The target is the transcriptional activator HlyU from Alphaproteobacteria, or possibly one domain of it.

Target sequence, whose residues carry no prefix: MSLFAKLFGGKSKPDATPKPESKPELYAADFRIFVEPIKEANGYRVAARIEKDIDGVTKTHMMIRADTMSSEDDARVASLHKAQVFIDQMGDGIFG

Starting antibody Fv, with heavy (H:) and light (L:) chains each numbered sequentially: VH: QITLKESGPTLVKPTQTLTLTCTFSGFSYIIDGTLESWIRQPPGKALEWLASINDNDNIFYNPSLKSRLTVTKDTSKNQVVLTMTNMDPVDTATYYCARQEDDGFEYWGQGTLVTVSS VL: DIQMTQSPSSLSTSVGDRVTITCRASQDIKFVLAWYQQKPGKAPKLLIYDASIRQSGVASRFSGSGSGTDFTFTISSLQPEDVATYFCQQTYKYPYTFGQGTKLEIK

Backbone model:
């Protein structure tokens, strides 16, 4: 039993809707970029999940960078731009 | 504290092969998109990027020098090794190893001057 | 290959003056441009990355701007310790390339 279920006793408010999973940004030759900065104690780490379907298999790369931003919006912008640059440099090589 | 140090010969004769080792330390966290690189600077001239190896062991070479360069990595020793064949006096330069953790080279070794002469 | 053209090649000015150095890329490099300071006998030191982001521990008098092909580096008030050669670099595409440098001196 989760702490939330215990605290609320199963009587949740109508507006306690979970945040939907982020919509991917499409980029160059069927790459999908899911902008997913990582919340940390003192800011947001630049990060994105990059996916592409290759030969019927979804390939995934978790991009995690050293840089952090104080604002989530700044981290999202940086995460998208760095993912795009990484794809420009590596192409399908991003998947190993 | 991340540190880098180049080691290897400082004098090489024309046609010989140069082998330089970069030993790095002070980092232990998982980040993506890092590059260990070799960059040289002839006396009084601009920096020239030679080669890089990323955290997935993909290797990138300067096309103008690709036939002469080999980069290898030994993660157990925290070392990246540059081999450059058929050295010529025009290859006289300070050779740096450097590390990119973001969109610039944040960490540099002190550099080693390699002189190529008879 | 992307050529990086720096201007001016050398500059002599006074303490307290504003210094501006430009860098032009032969192709669009988005924002992926860095600025380095190099003092005689030393390795380069990263000052600015991604065109405008100051590296940690770098004095606030150093700044950068631009995108695409045209980039500017500024020292708002020149200090004696800023005597150095300054280089731009793109890391957008391989091969990575550097500008020829700007040698900065104090009168």
């Amino acid at each position: 039993m989760s702490l939330f279920a215990k605290l609320f006793g199963g009587k949740s408010k109508p507006d306690a809707t979970p945040k939907p999973e982020s919509k991917p940004e499409l980029y160059a030759a069927d790459f999908r970029i899911f902008v997913e900065p990582i919340k940390e104690a003192n800011g947001y780490r630049v990060a994105a999940r990059i996916e592409k379907d290759i030969d019927g298999v979804t390939k995934t790369h978790m991009m995690i960078r050293a840089d952090t931003m104080s604002s989530e919006d700044d981290a999202r912008v940086a995460s998208l731009h760095k993912a795009q640059v990484f794809i420009d440099q590596m192409g399908d090589g991003i998947f190993g | 504290q991340i540190t880098l140090k180049e080691s290897g010969p400082t004098l090489v004769k024309p046609t010989q092969t140069l082998t330089l080792t970069c030993t790095f330390s002070g980092f232990s966290y998982i980040i993506d998109g890092t590059l260990e690189s070799w960059i040289r600077q002839p006396p009084g001239k601009a920096l020239e990027w030679l080669a890089s190896i990323n955290d997935n062991d993909n290797i990138f070479y300067n096309p103008s020098l690709k036939s002469r360069l080999t980069v290898t990595k030994d993660t157990s020793k925290n070392q990246v090794v540059l081999t450059m064949t058929n050295m010529d006096p025009v290859d006289t330069a300070t050779y740096y190893c450097a590390r990119q953790e973001d969109d610039g080279f944040e960490y540099w070794g002190q550099g080693t001057l390699v002189t190529v002469s008879s | 290959d992307i050529q990086m053209t720096q201007s001016p090649s050398s500059l002599s000015t006074s303490v307290g003056d504003r210094v501006t150095i430009t860098c032009r890329a032969s192709q669009d490099i988005k924002f992926v441009l860095a600025w380095y300071q190099q003092k005689p006998g030393k390795a380069p030191k990263l000052l600015i990355y991604d065109a405008s982001i100051r590296q940690s521990g770098v004095a606030s008098r150093f700044s950068g701007s631009g995108s695409g092909t045209d980039f500017t580096f500024t020292i708002s008030s020149l200090q004696p310790e800023d005597v150095a050669t300054y280089f731009c670099q793109q890391t957008y595409k391989y091969p990575y390339t550097f500008g020829q440098g700007t040698k900065l001196e104090i009168k």

All structures and binding effects here come from computation rather than measurement.

Problem: H:D32, in CDR-H1, hydrogen-bonds to target H61, rests against H61 and M63, and makes backbone hydrogen bonds with I64 and R65. What does the substitution H:D32Y do?

Solution: Predicted affinity falls, so the start remains the running best. Tyrosine packs against I64 and keeps that backbone bond, but the other contacts go, as does the bond from L:Y92 to target Q89. The ring may be too bulky beside this strand.

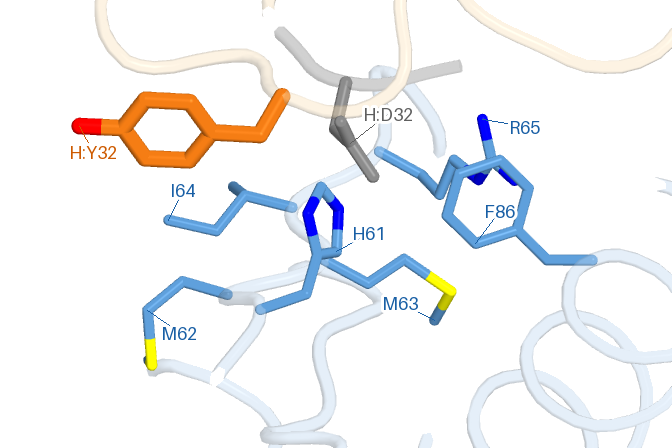
H:D32Y beside target H61 to R65 and F86, with the old side chain gray, the new one orange and target residues blue. Each close-up shows one of several predicted models, with close polar atoms joined by dashes; the text follows the consensus of the predictions, so the two can differ.

Problem: H:D103, in CDR-H3, forms a salt bridge with target K82. How does H:D103R fare?

Solution: Predicted binding is far weaker, and the substitution is dropped. No reliable pose emerges, but the charge reversal presumably turns attraction to K82 into repulsion.

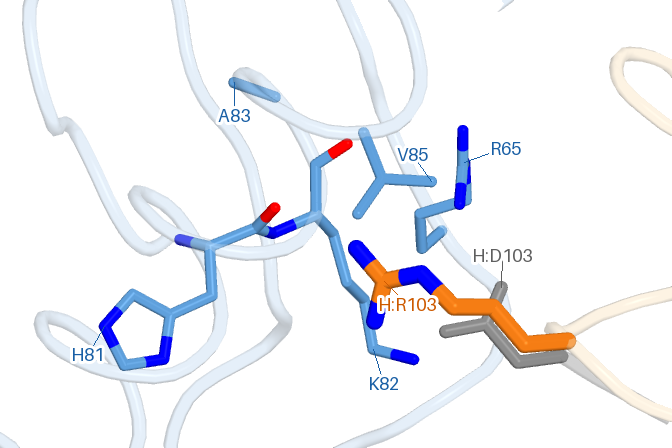
H:D103R laid onto the earlier pose, near target R65, H81, K82 and V85.

Problem: H:N56, in CDR-H2, only grazes target I94. What follows from H:N56E?

Solution: Predicted binding is essentially unchanged, so asparagine stays. Glutamate finds no lasting partner, suggesting a peripheral position. H:D102 and H:D103 gain salt bridges to target R65, without evident benefit.

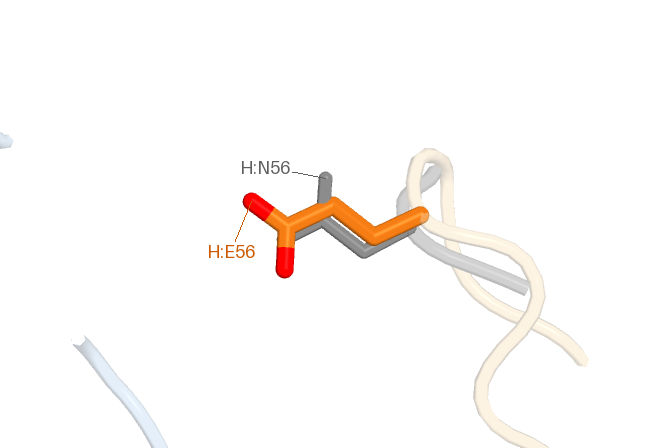
H:N56E, with the old binder laid onto the new pose.

Problem: The framework residue L:Y49 hydrogen-bonds to target D67. What happens with L:Y49F?

Solution: The modelled interaction gets weaker, and tyrosine is retained. Phenylalanine touches D67 but has no hydroxyl to donate a hydrogen bond, which probably explains the loss.

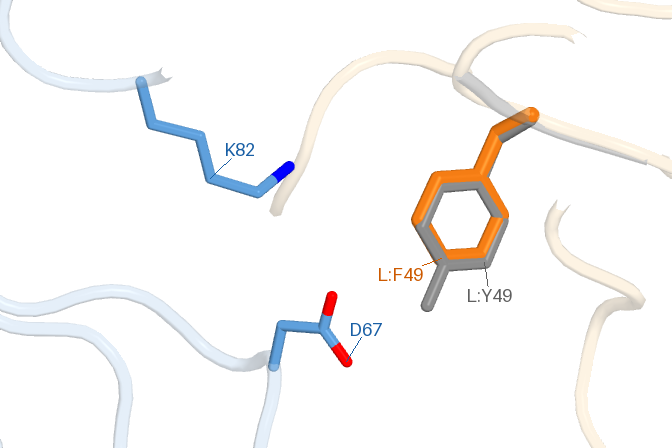
L:Y49F near target D67 and K82, with the old binder laid onto the new pose.

Problem: L:V32, in CDR-L1, sits against V85 on a target helix. How does the complex respond to L:V32A?

Solution: The substitution is predicted to destabilize it and is set aside. Alanine seems too short to maintain the hydrophobic contact, and new salt bridges from H:D102 and H:D103 to target R65 do not compensate.

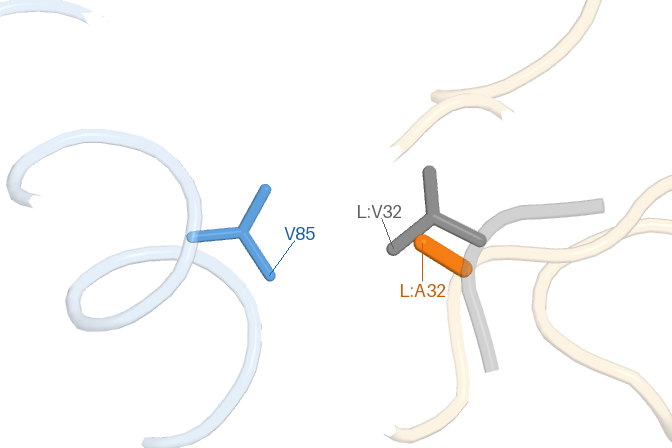
L:V32A beside target V85.

Problem: Neither H:G104 in CDR-H3 nor L:Q55 in CDR-L2 touches the target consistently. What comes of combining H:G104A and L:Q55H?

Solution: Predicted affinity holds about level, and neither is kept. H:D103 gains a salt bridge to target R65, but both new residues remain unengaged, which may be why little changes.

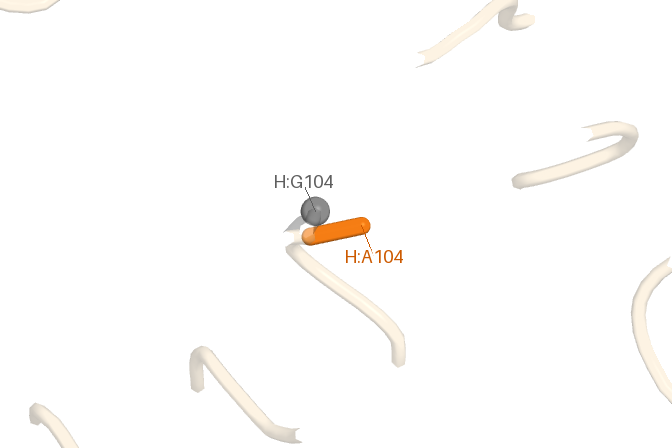
H:G104A, with no target residue close enough to draw.

Problem: This round returns to H:D32, with its contacts to target H61 and M63 and backbone bonds to I64 and R65. What about H:D32I?

Solution: Predicted binding is about the same, so aspartate stays. Isoleucine keeps the I64 backbone bond and packs against M62 and I64, while H:D102 settles against R65. Aliphatic packing can apparently make up for the lost polar contacts where tyrosine's larger ring cannot.

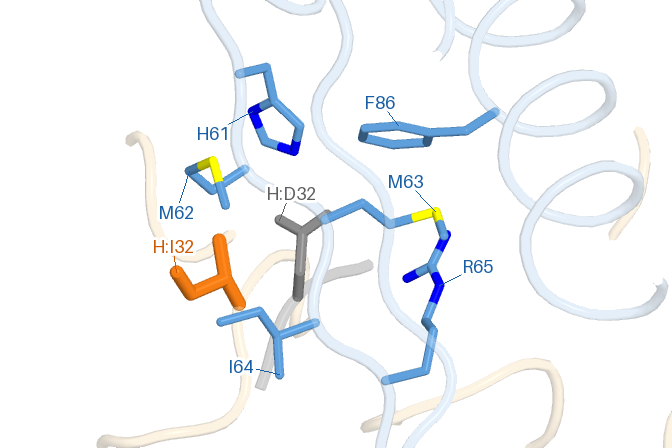
H:D32I beside target H61 to R65 and F86.

Problem: H:N58, in CDR-H2, lies against target M90, and L:Y94, in CDR-L3, brushes Q89. What do H:N58L and L:Y94F do together?

Solution: They leave predicted binding roughly unchanged and are not adopted. Leucine still meets M90, while phenylalanine has no stable contact. Both positions may be tolerant, though opposing effects could also cancel.

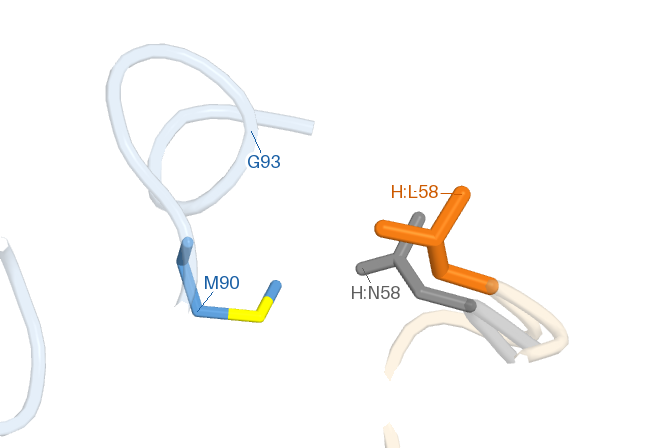
H:N58L near target M90 and G93.

Problem: L:K30, in CDR-L1, has no regular partner on the target. Does L:K30R make a difference?

Solution: Predicted affinity rises, and this becomes the running best. In a shifted pose, arginine forms a salt bridge with target D88, hydrogen-bonds to Y27 and Q84, and leans on V85. H:D102 also pairs with R65. Since the charge is the same, the gain probably reflects the guanidinium group's reach and its ability to bond in several directions.

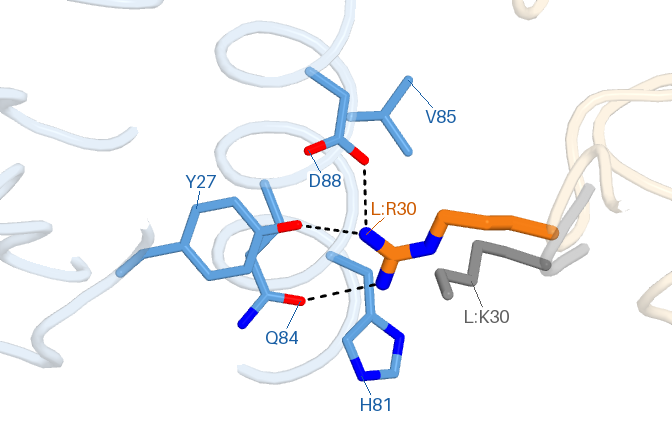
L:K30R among target Y27, H81, Q84, V85 and D88.

Problem: With L:R30 now engaging target Y27, Q84, V85 and D88, what is the effect of L:R30H?

Solution: The modelled interaction gets much weaker, so arginine stays. The pose moves, and histidine merely skims D88. Shorter and mostly neutral, it seems unable to sustain the polar network.

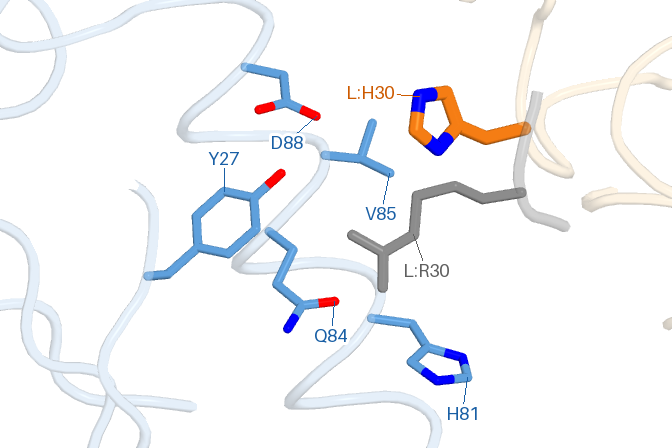
L:R30H among target Y27, H81, Q84, V85 and D88.

Problem: L:V32 still contacts target V85. How does L:V32A fare with L:R30 in place?

Solution: Predicted binding is reduced again, and valine remains. The V85 contact disappears as the binder repositions, although H:D102 gains packing against R65. A loss in both backgrounds suggests that this small hydrophobic contact matters.

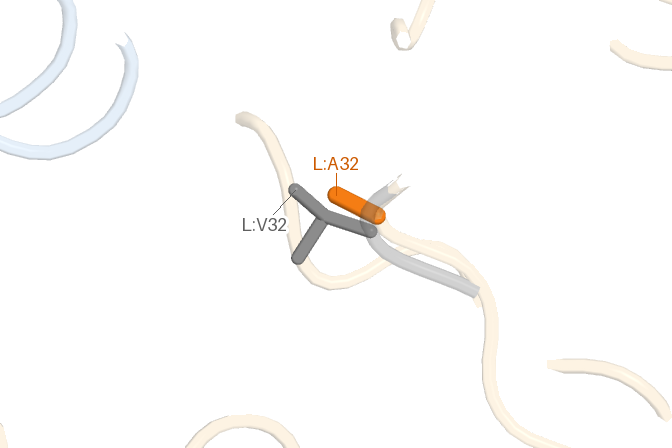
L:V32A, with the old binder laid onto the new pose.

Problem: L:Y92, in CDR-L3, lies against target V85 and D88, hydrogen-bonds to D88, and makes a backbone bond to Q89. What does L:Y92Q bring?

Solution: Predicted affinity falls sharply, and the running best stands. Glutamine still touches V85 and bonds to D88, but the pose changes and the Q89 bond goes. L:R30 and L:F31 lose V85, and H:D102 loses its R65 salt bridge. The ring may help seat the whole binder against the helix.

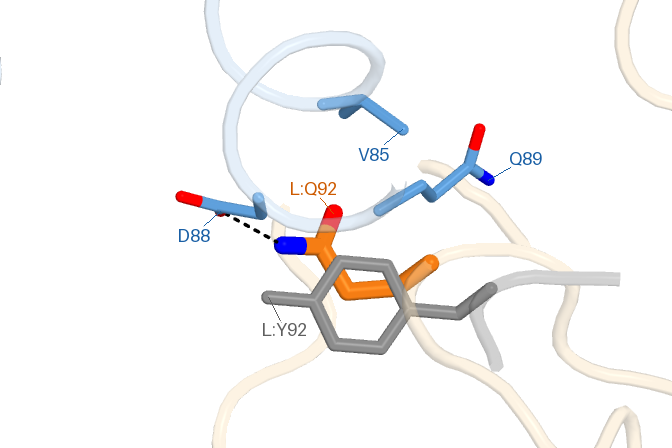
L:Y92Q beside target V85, D88 and Q89.

Problem: H:Y29, in CDR-H1, just reaches target R45, while L:I53, in CDR-L2, lightly touches D67 and M69. What results from H:Y29R with L:I53K?

Solution: The pair is predicted to stabilize the complex, and both join the running best. L:K53 packs against D67 and M69 and forms a salt bridge with D67, whereas H:R29 has no settled contact. The pose adjusts, breaking the H:D102 bridge to R65 and the L:R30 contact with V85. Charge pairing at D67 is a plausible cause, but neither substitution is tested alone.

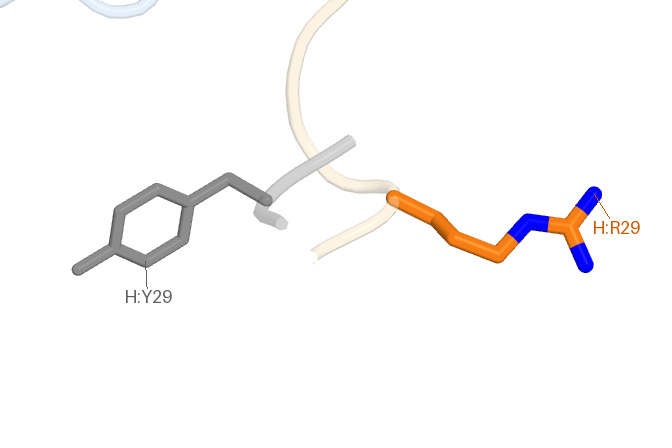
H:Y29R, with the old binder laid onto the new pose.

Problem: H:E101, in CDR-H3, makes glancing contact with target A66. Where does H:E101F lead?

Solution: Predicted binding is weaker, so glutamate stays. The ring packs against A66, but H:D102 loses a hydrogen bond to the backbone of target D67. The added bulk may disturb the fit of its polar neighbour.

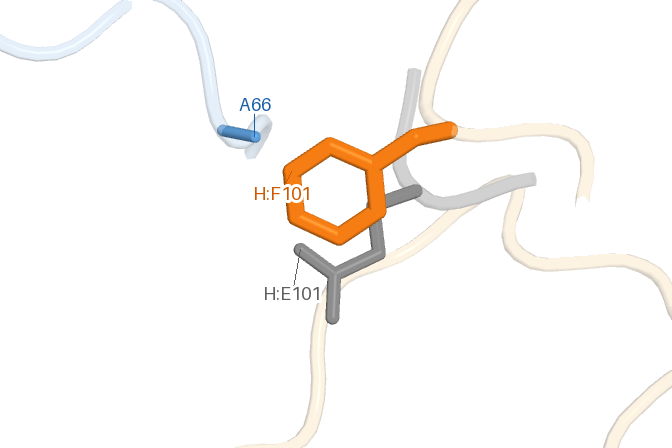
H:E101F beside target A66.

Problem: L:T91 and L:Y92 both make backbone bonds to target Q89, and the tyrosine also engages V85 and D88. How do L:T91A and L:Y92R fare together?

Solution: Predicted affinity falls, and neither is carried forward. Alanine preserves its backbone bond. Arginine forms a salt bridge with D88 but gives up V85 and Q89, probably a poor trade, though this round cannot separate the substitutions.

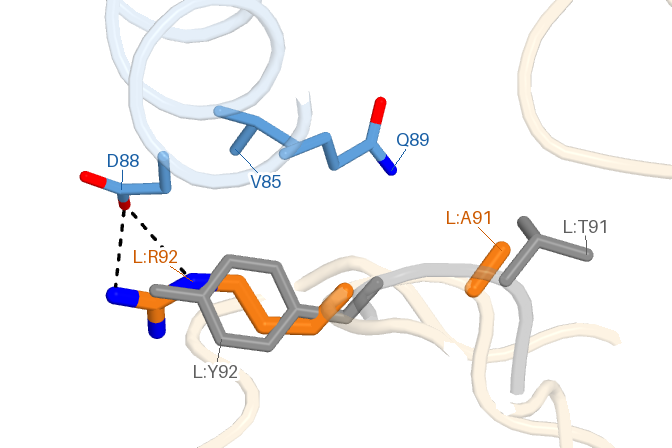
L:T91A and L:Y92R near target V85, D88 and Q89.

Problem: Starting again from L:Y92 and its contacts with target V85, D88 and Q89, what does L:Y92R do alone?

Solution: Predicted binding is greatly reduced, and tyrosine stays. Arginine packs and pairs with D88, again losing V85 and Q89. H:D102 loses its D67 backbone bond, while H:D32 gains contacts with H61 and R65, and H:N54 with M90. A salt bridge apparently cannot replace the ring. L:T91A seems to soften the damage in the previous round, for reasons the contacts do not reveal.

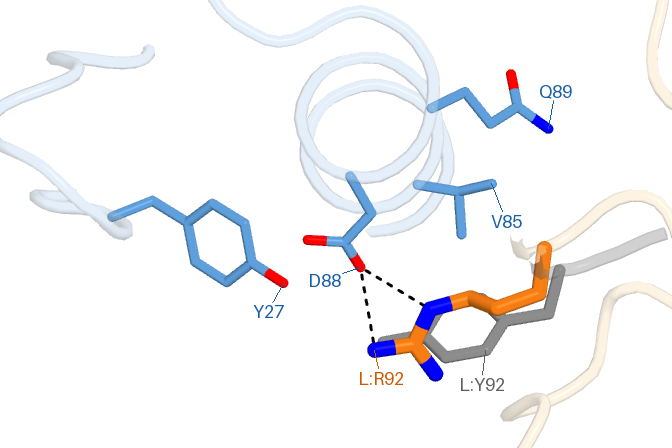
L:Y92R near target Y27, V85, D88 and Q89.

Problem: H:I31, in CDR-H1, rests on the target loop at R65 and A66. What happens with H:I31Y?

Solution: The modelled interaction gets stronger, giving a new running best. Tyrosine keeps those contacts and extends to R45 and I64. H:D32 gains a backbone bond to R65, and H:D102 regains its R65 salt bridge and bonds to the A66 backbone. The broad ring probably covers more surface and steadies these nearby bonds.

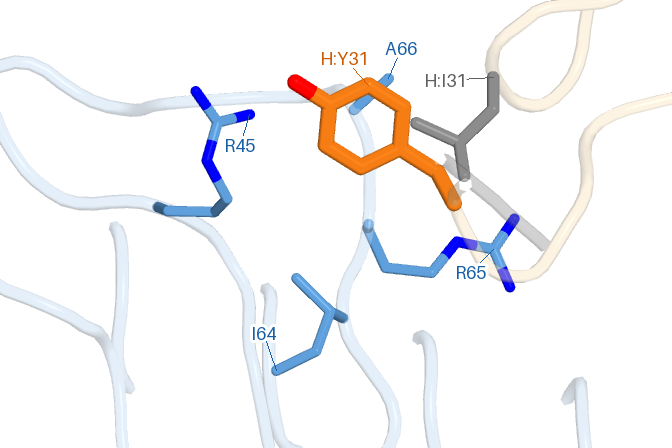
H:I31Y among target R45, I64, R65 and A66.

The overall best design carries H:Y29R, H:I31Y, L:K30R and L:I53K. Its predicted binding is far stronger than that of the start, and its interface is modelled with confidence.

Final sequence: VH: QITLKESGPTLVKPTQTLTLTCTFSGFSRIYDGTLESWIRQPPGKALEWLASINDNDNIFYNPSLKSRLTVTKDTSKNQVVLTMTNMDPVDTATYYCARQEDDGFEYWGQGTLVTVSS VL: DIQMTQSPSSLSTSVGDRVTITCRASQDIRFVLAWYQQKPGKAPKLLIYDASKRQSGVASRFSGSGSGTDFTFTISSLQPEDVATYFCQQTYKYPYTFGQGTKLEIK

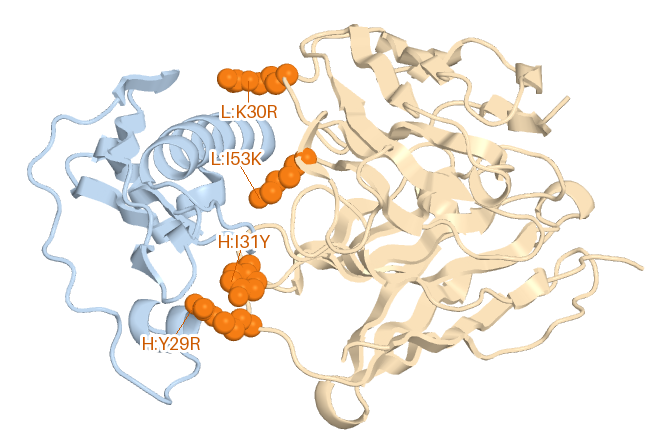
The whole final complex, with the target pale blue, the binder pale orange and side chains that differ from the start as orange spheres.

Along the target helix from H81 to Q89, the predictions favor hydrophobic packing bordered by polar bonds. L:F31, L:V32 and L:Y92 gather around V85, while arginine at L:30 reaches Y27, Q84 and D88. Charges are best matched locally: the acidic H:D102, H:D103 and L:D50 meet target K82, whereas target D67 takes the hydroxyl of L:Y49 and a lysine at L:53, the latter tested only alongside H:Y29R.

Around target I64 to A66, the predictions favor tyrosine at H:31 but a smaller residue, aspartate or isoleucine, at H:32, where the backbones pair. They are largely indifferent to the substitutions tried at H:56, H:58, H:104, L:55 and L:94. They disfavor a positive charge at H:103, aromatic bulk at H:32 or H:101, histidine at L:30, trimming L:V32 or L:Y49, and exchanging the ring of L:Y92 for a flexible polar side chain, even one that gains a salt bridge.